The target is a putative 4-hydroxy-4-methyl-2-oxoglutarate aldolase. The site combines its N-terminal segment with a patch of helices and loops where hydrophobic side chains lie among charged ones. The binder is a 69-residue minibinder with two helices joined by a loop.

Target sequence: MTTTSVIGAETLETLRGIPTQTLIDGLWVMGWPMSFIHGAKPLQTGQHMAGRAVTLRFVPHRPDLAADKPKGADSAEYVAFELCGPENVLVIDAMGWEYSSIGGDIKFLRLMQRKVGGLVTDGAVRDSNALKEYGFPVYAANLTAKQGPAEFWPWQVNDAIQCGGVLVRPGDAIVGDDDGAVVVPAGAVDEVIRIAHEREEVEEIIKAQLEVEQCSPGKYYPFNERTWQLFEEKTGKKRIT

Starting binder: SYVEKAINDFKLEKALYKKQLKEARKDPNSTKRVIKVIKEEFARQKVDFKVRYAIAKKKDKEEARRRGR

Predicted starting complex, target first:
Amino acid sequence: MTTTSVIGAETLETLRGIPTQTLIDGLWVMGWPMSFIHGAKPLQTGQHMAGRAVTLRFVPHRPDLAADKPKGADSAEYVAFELCGPENVLVIDAMGWEYSSIGGDIKFLRLMQRKVGGLVTDGAVRDSNALKEYGFPVYAANLTAKQGPAEFWPWQVNDAIQCGGVLVRPGDAIVGDDDGAVVVPAGAVDEVIRIAHEREEVEEIIKAQLEVEQCSPGKYYPFNERTWQLFEEKTGKKRIT
Amino acid sequence: SYVEKAINDFKLEKALYKKQLKEARKDPNSTKRVIKVIKEEFARQKVDFKVRYAIAKKKDKEEARRRGR
Repeated sequence: MTTTSVIGAETLETLRGIPTQTLIDGLWVMGWPMSFIHGAKPLQTGQHMAGRAVTLRFVPHRPDLAADKPKGADSAEYVAFELCGPENVLVIDAMGWEYSSIGGDIKFLRLMQRKVGGLVTDGAVRDSNALKEYGFPVYAANLTAKQGPAEFWPWQVNDAIQCGGVLVRPGDAIVGDDDGAVVVPAGAVDEVIRIAHEREEVEEIIKAQLEVEQCSPGKYYPFNERTWQLFEEKTGKKRIT
Repeated sequence: SYVEKAINDFKLEKALYKKQLKEARKDPNSTKRVIKVIKEEFARQKVDFKVRYAIAKKKDKEEARRRGR
């Protein structure tokens, strides 16, 4: 992985068109962890999301932390909202604490005003009907009416975090569809796209062949020598992977 | 070359940083902490560039040796 890829708007649009399962498979073929954000489910079906990560970390409540944390507009969450725009997905590390909300309609109105590309958390959100009306994709582990400040607080902005058990660095691509949200490392994006496109093409060929041949999927899947032979025959292309 | 790619990627990072900083400075909602976070991110990108550049130089040298130079 290079540490250098900048994910521009065109690349984000390409990623938004790739199914999350295909991105996961591409990462796996590259020897990368399958960076699926566990537990985060879409509030609405039919939405597609891709953006550069802005990260926000919550930490457990402790009275001495309460005395030291920045307040008002300098609270970590509000700082994070101001970093967000149309090419960003806000990723919130709530430590998997799915029983208290990390925010609701008042807080996330600012994200709508900033036209954020999406929100992903391994925690909970509240005011779900209002969030759906705001229109940006939201992935959360739970819905709850319960407020959060008694249990955890926003602490760190735009640093490396975990979310749903996976590492997220600022600037990584966050891609989501009805099957969930995945992290594509910024330095791996171009290679993952090439591999994912090849895999989609191979899978379409396999599906067409299985419809005609009506055999066990095991003949061609997982991809094997027969699979790649069929790919070359149908397309005239040499495999990338 | 690998060095050319590293330099071009950093130029893009720098352009995005300058745009983000300019927009934040115009925005009355951008507190000092917002500006600080933007600057800290670019500072990390500069450090990362030094590492990428060193790696890219090594790779270009290795490619030159393979071509019989």

At the start, Leu12, Glu13 and Leu16 in the binder's first helix gather around target Val6. Binder Arg33, Val34, Val37 and Ile38, early in the second helix, cover the patch around target Val79 and Leu83. All structures and outcomes here are computed predictions, with no experiment behind them.

## Variant 1: Glu41Thr/Arg52Asn

Glu41Thr/Arg52Asn, in the second helix, is predicted to be advantageous. Glu41 only grazes target Asn158 and Pro170, whereas the shorter threonine hydrogen-bonds to Asn158. Asn52 rests against target Thr3, as the arginine does. Elsewhere, binder Asp48 gains a salt bridge to target Arg169, and binder Val37 trades target Leu83 for Val79 and Val157. Neither mutation can be credited alone, and both enter the running best.

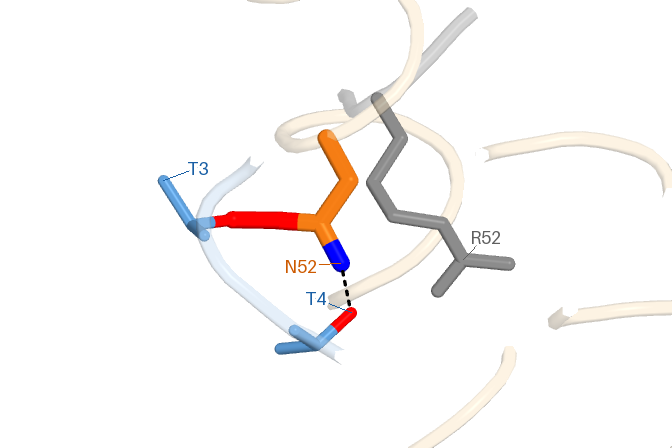
Binder Arg52Asn beside target Thr3 and Thr4, with the old side chain gray, the new one orange and target residues blue. The close-ups each come from a single predicted structure, whose polar contacts are dashed; the discussion ignores those that don't recur across predictions.

## Variant 2: Glu13Tyr/Val37Ala

With one mutation in each helix, Glu13Tyr/Val37Ala is predicted to be damaging and is dropped. Tyr13 loses the glutamate's contact with target Val6. Alanine, probably too small to span target Val79 and Val157 as valine does, merely brushes Val79. The binder also shifts, and its Thr31 stops packing against target Ala73 and Asp74.

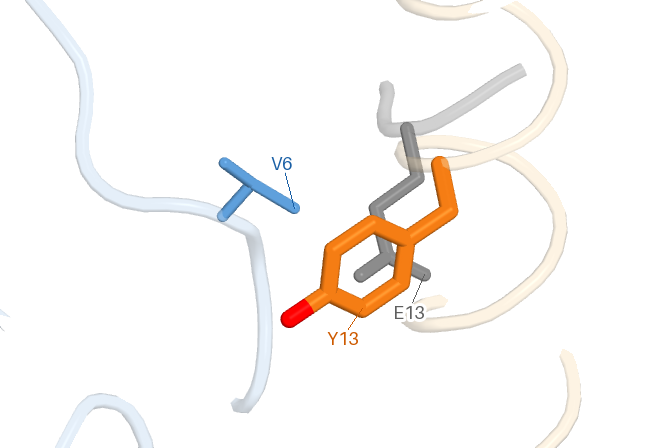
Binder Glu13Tyr with target Val6.

## Variant 3: Gln45Lys/Phe49Leu

The second-helix pair Gln45Lys/Phe49Leu is predicted to be strongly advantageous. Neither original residue holds a steady target contact. Lys45 now hydrogen-bonds to target Thr4 and the Ser5 backbone, while Leu49 makes a hydrophobic contact with target Val6. The first helix joins in: binder Lys5 hydrogen-bonds to target Ser5, and binder Asp9 lies against target Val6 and bonds to its backbone. Both helices thus appear to clasp the target's N-terminal segment, and this variant becomes the running best.

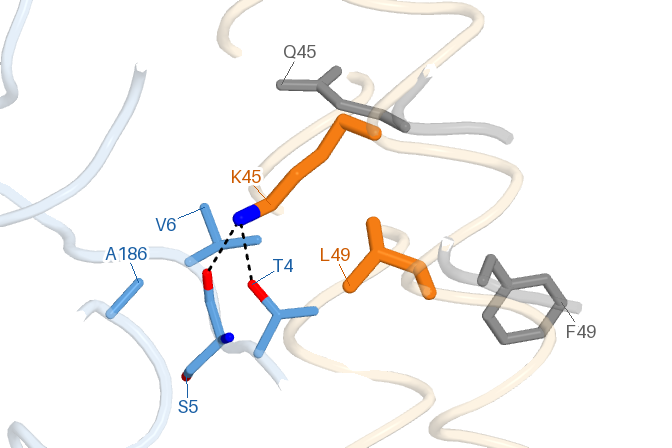
Binder Gln45Lys/Phe49Leu with target Thr4, Ser5, Val6 and Ala186.

## Variant 4: Val34Leu/Leu49Phe

Val34Leu/Leu49Phe, also in the second helix, is predicted to be severely damaging. Leu34 keeps the valine's contacts with target Val79 and Glu82 and adds Leu83. Phe49, however, gives up target Val6, as does binder Asp9. The reversion is the likelier cause, perhaps because a rigid ring cannot settle where leucine does. Neither mutation is kept.

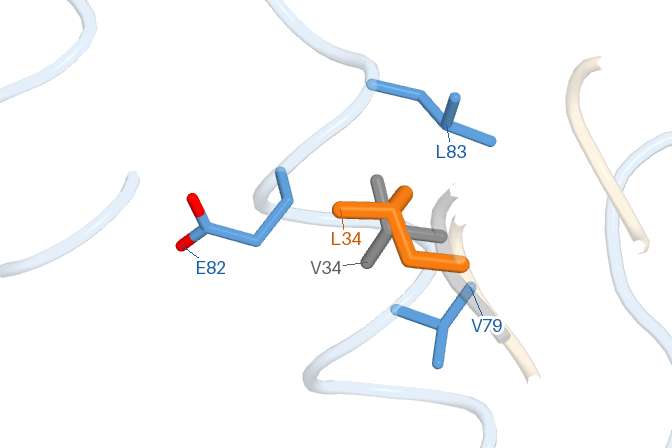
Binder Val34Leu with target Val79, Glu82 and Leu83.

## Variant 5: Leu49Ala/Asn52Lys

Leu49Ala/Asn52Lys is predicted to be highly damaging, so the running best stands. Alanine seems too short to reach target Val6. Lys52 leans on target Thr4, replacing the asparagine's contact with Thr2 and hydrogen bond to the Thr3 backbone. Binder Asp9 again lets go of target Val6, and either mutation could be responsible.

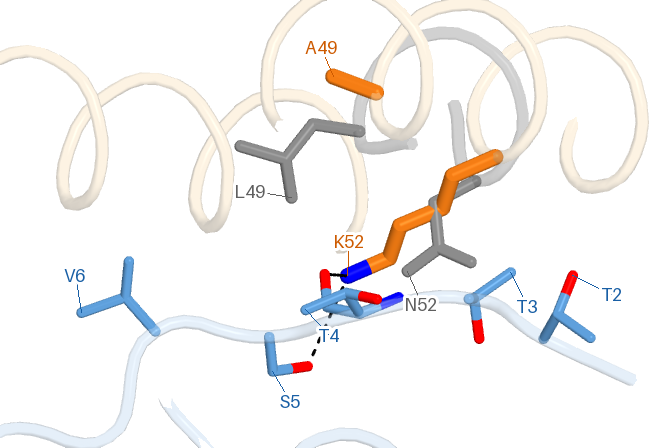
Binder Leu49Ala/Asn52Lys along target Thr2 to Val6.

## Variant 6: Glu13Asp/Asn29Met

Changing the first helix and loop through Glu13Asp/Asn29Met is predicted to be very damaging, and the pair is discarded. Asp13 still meets target Val6, and Met29, like asparagine, only skims target Glu82 and Arg110. Binder Lys5 and Asp9 lose hydrogen bonds to target Ser5 and Val6, respectively, but the mutated residues' own contacts do not explain the result.

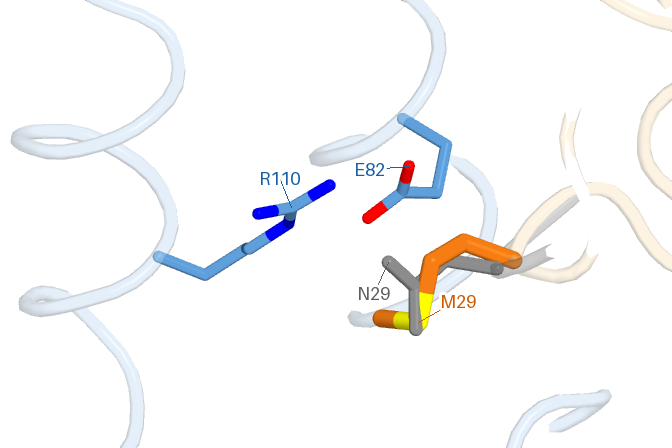
Binder Asn29Met near target Glu82 and Arg110.

## Variant 7: Leu16Arg/Arg33Glu

Leu16Arg/Arg33Glu is predicted to be strongly damaging and is not retained. In the first helix, Leu16 lies against the target's Arg52. Its replacement bonds to the backbone of target Ile7 but brings two positive charges together. In the second helix, Glu33 still touches target Asp74 and Val79 but loses Ala76 and the hydrogen bond to the Asp74 backbone. It also sets one acid beside another, so repulsion is plausible at both positions.

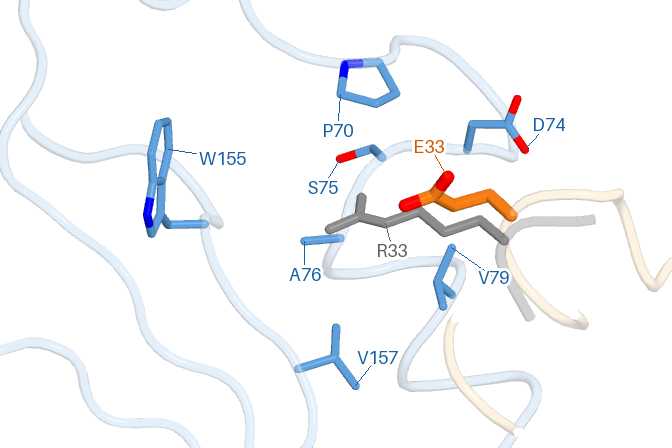
Binder Arg33Glu with target Pro70, Asp74, Ser75, Ala76, Val79, Trp155 and Val157.

## Variant 8: Asn52Ser/Lys59Thr

Late in the second helix, Asn52Ser/Lys59Thr is predicted to be tolerated, roughly matching the running best without replacing it. Serine gives up target Thr2 but hydrogen-bonds to the Thr3 side chain and the backbones of Thr3 and Thr4. Thr59 loses the lysine's bond to the backbone of target Met1. Either that bond matters little or the serine compensates.

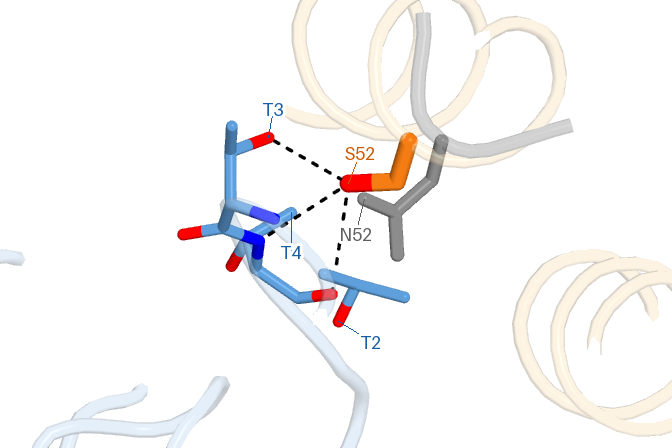
Binder Asn52Ser with target Thr2, Thr3 and Thr4.

## Variant 9: Val37Ala/Asn52Arg

The combination Val37Ala/Asn52Arg is predicted to be severely damaging and is set aside. Valine's packing against target Val79 and Val157 gives way to glancing contacts with Val79 and Leu83. Binder Arg52 finds no steady partner, forfeiting target Thr2 and Thr3. The second helix loses contacts in both parts of the site, and the two effects cannot be separated.

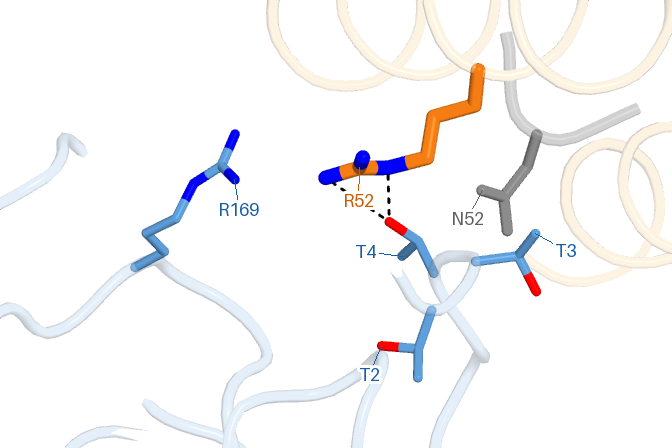
Binder Asn52Arg with target Thr2, Thr3, Thr4 and Arg169.

## Variant 10: Asn29Arg/Lys45Asn

Asn29Arg/Lys45Asn is predicted to be tolerated, leaving the running best unchanged. In the loop, Arg29 makes fuller contact with target Arg110 than asparagine does, despite their like charges. Asn45 loses the hydrogen bonds to target Thr4 and Ser5. This suggests that Lys45 matters less than Leu49, although Arg29 could be masking a loss.

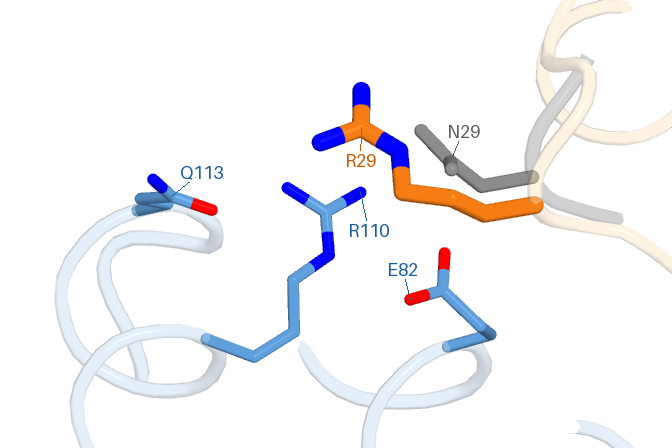
Binder Asn29Arg with target Glu82, Arg110 and Gln113.

## Variant 11: Leu49Phe/Asn52Arg

Restoring two starting residues with Leu49Phe/Asn52Arg is predicted to be highly damaging. Phe49 again fails to hold target Val6. Binder Arg52 leaves target Thr2 and Thr3 and approaches target Arg169, which probably repels it. Binder Lys5 also loses its links to target Ser5 and Asp190. Leu49 and Asn52 stay.

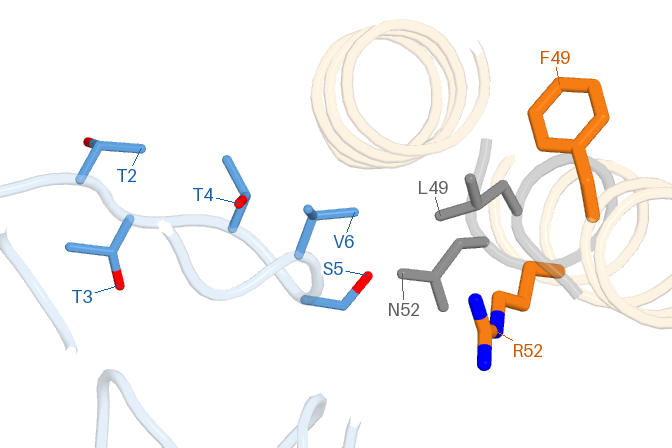
Binder Leu49Phe/Asn52Arg along target Thr2 to Val6.

## Variant 12: Ile38Arg/Lys59Ile

Ile38Arg/Lys59Ile, in the second helix, is predicted to be very damaging and goes no further. Arg38 keeps contact with target Leu83 and bonds to the Glu82 backbone, but sits close to the positive target Arg114. Ile59 loses the bond to target Met1. Since that loss is tolerated in variant 8, the new charge is the stronger suspect.

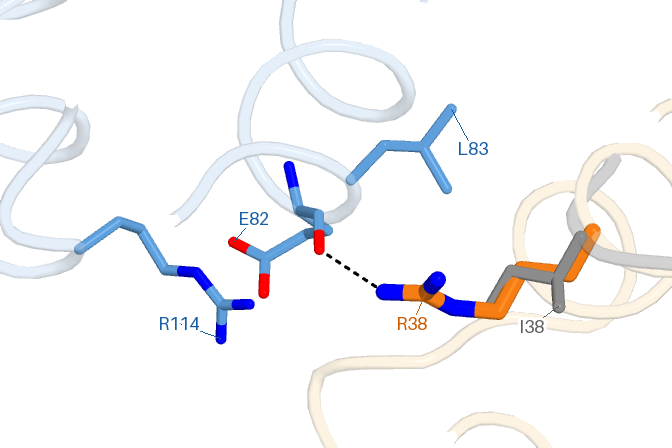
Binder Ile38Arg with target Glu82, Leu83 and Arg114.

## Variant 13: Leu12Ile/Val37Arg

Leu12Ile/Val37Arg is predicted to be severely damaging and is rejected. The binder cannot be placed reliably, so its new contacts are unknown. In the running best, Leu12 touches target Val6, and Val37 sits against target Val79 and Val157. A long, charged arginine may not fit that hydrophobic spot, though Ile12 could also contribute.

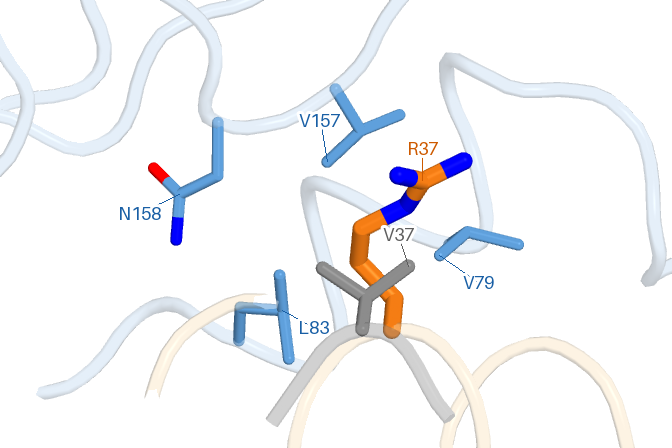
Binder Val37Arg with target Val79, Leu83, Val157 and Asn158.

## Variant 14: Asn29Phe/Ile38Met

Asn29Phe/Ile38Met is predicted to be tolerated, with too little difference to displace the running best. Phe29 lies against target Arg110, which asparagine hardly reaches, and Met38 preserves the isoleucine's contact with target Leu83. Binder position 38 therefore seems to accept another uncharged, hydrophobic side chain.

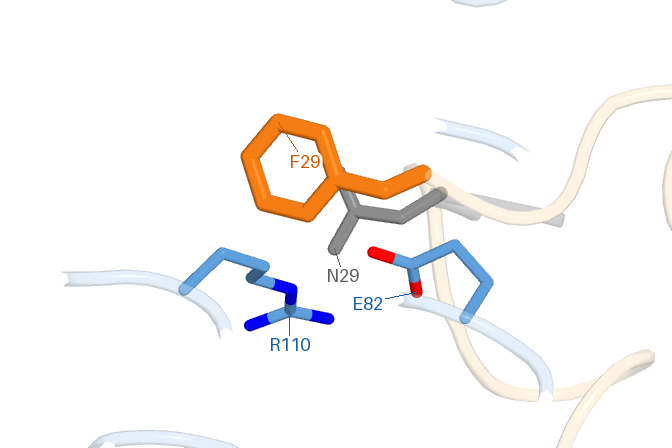
Binder Asn29Phe with target Glu82 and Arg110.

## Variant 15: Thr41Trp/Asn52Arg

Enlarging two second-helix residues with Thr41Trp/Asn52Arg is predicted to be strongly damaging, and neither is adopted. No dependable binding arrangement emerges, so contacts cannot explain the outcome. Tryptophan may crowd target Asn158, the threonine's hydrogen-bond partner, but Asn52Arg also appears in two other damaging variants.

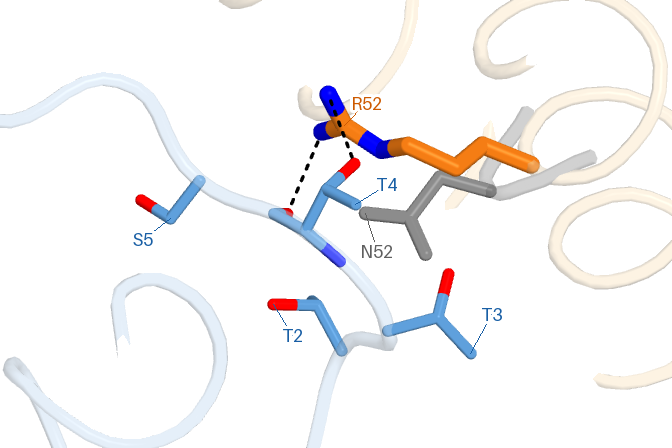
Binder Asn52Arg with target Thr2, Thr3, Thr4 and Ser5.

## The overall best design

Variant 3, carrying Glu41Thr/Gln45Lys/Phe49Leu/Arg52Asn, is the overall best. Its interface is confidently modelled and is predicted to be far better than the starting one.

Final binder: SYVEKAINDFKLEKALYKKQLKEARKDPNSTKRVIKVIKETFARKKVDLKVNYAIAKKKDKEEARRRGR

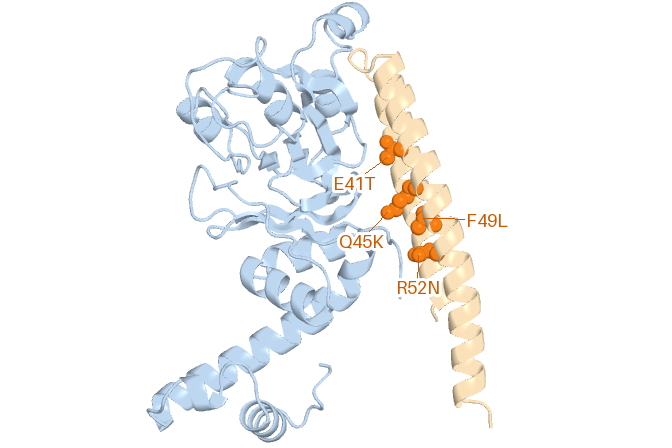
The final complex, with the target pale blue, the binder pale orange and side chains that differ from the start as orange spheres.

The predictions favor a binder that holds the target's N-terminal segment with both helices. Binder Leu49, Leu12, Glu13 and Asp9 surround target Val6, and the hydrogen bond from Asp9 to its backbone disappears in many damaging variants. Leucine is favored at binder position 49, and a small polar residue, asparagine or serine, at 52. The bonds from binder Lys45 and Lys59 appear more dispensable.

On the target's Val79 and Leu83 patch, the predictions favor a binder with arginine at 33, valine at 37 and isoleucine or methionine at 38, plus threonine at 41 to meet target Asn158. They disfavor alanine or phenylalanine at binder position 49, long positive side chains at 52, alanine at 37, arginine at 16, 37 or 38, glutamate at 33 and tryptophan at 41. Because every variant pairs two mutations, each single-position preference remains an inference.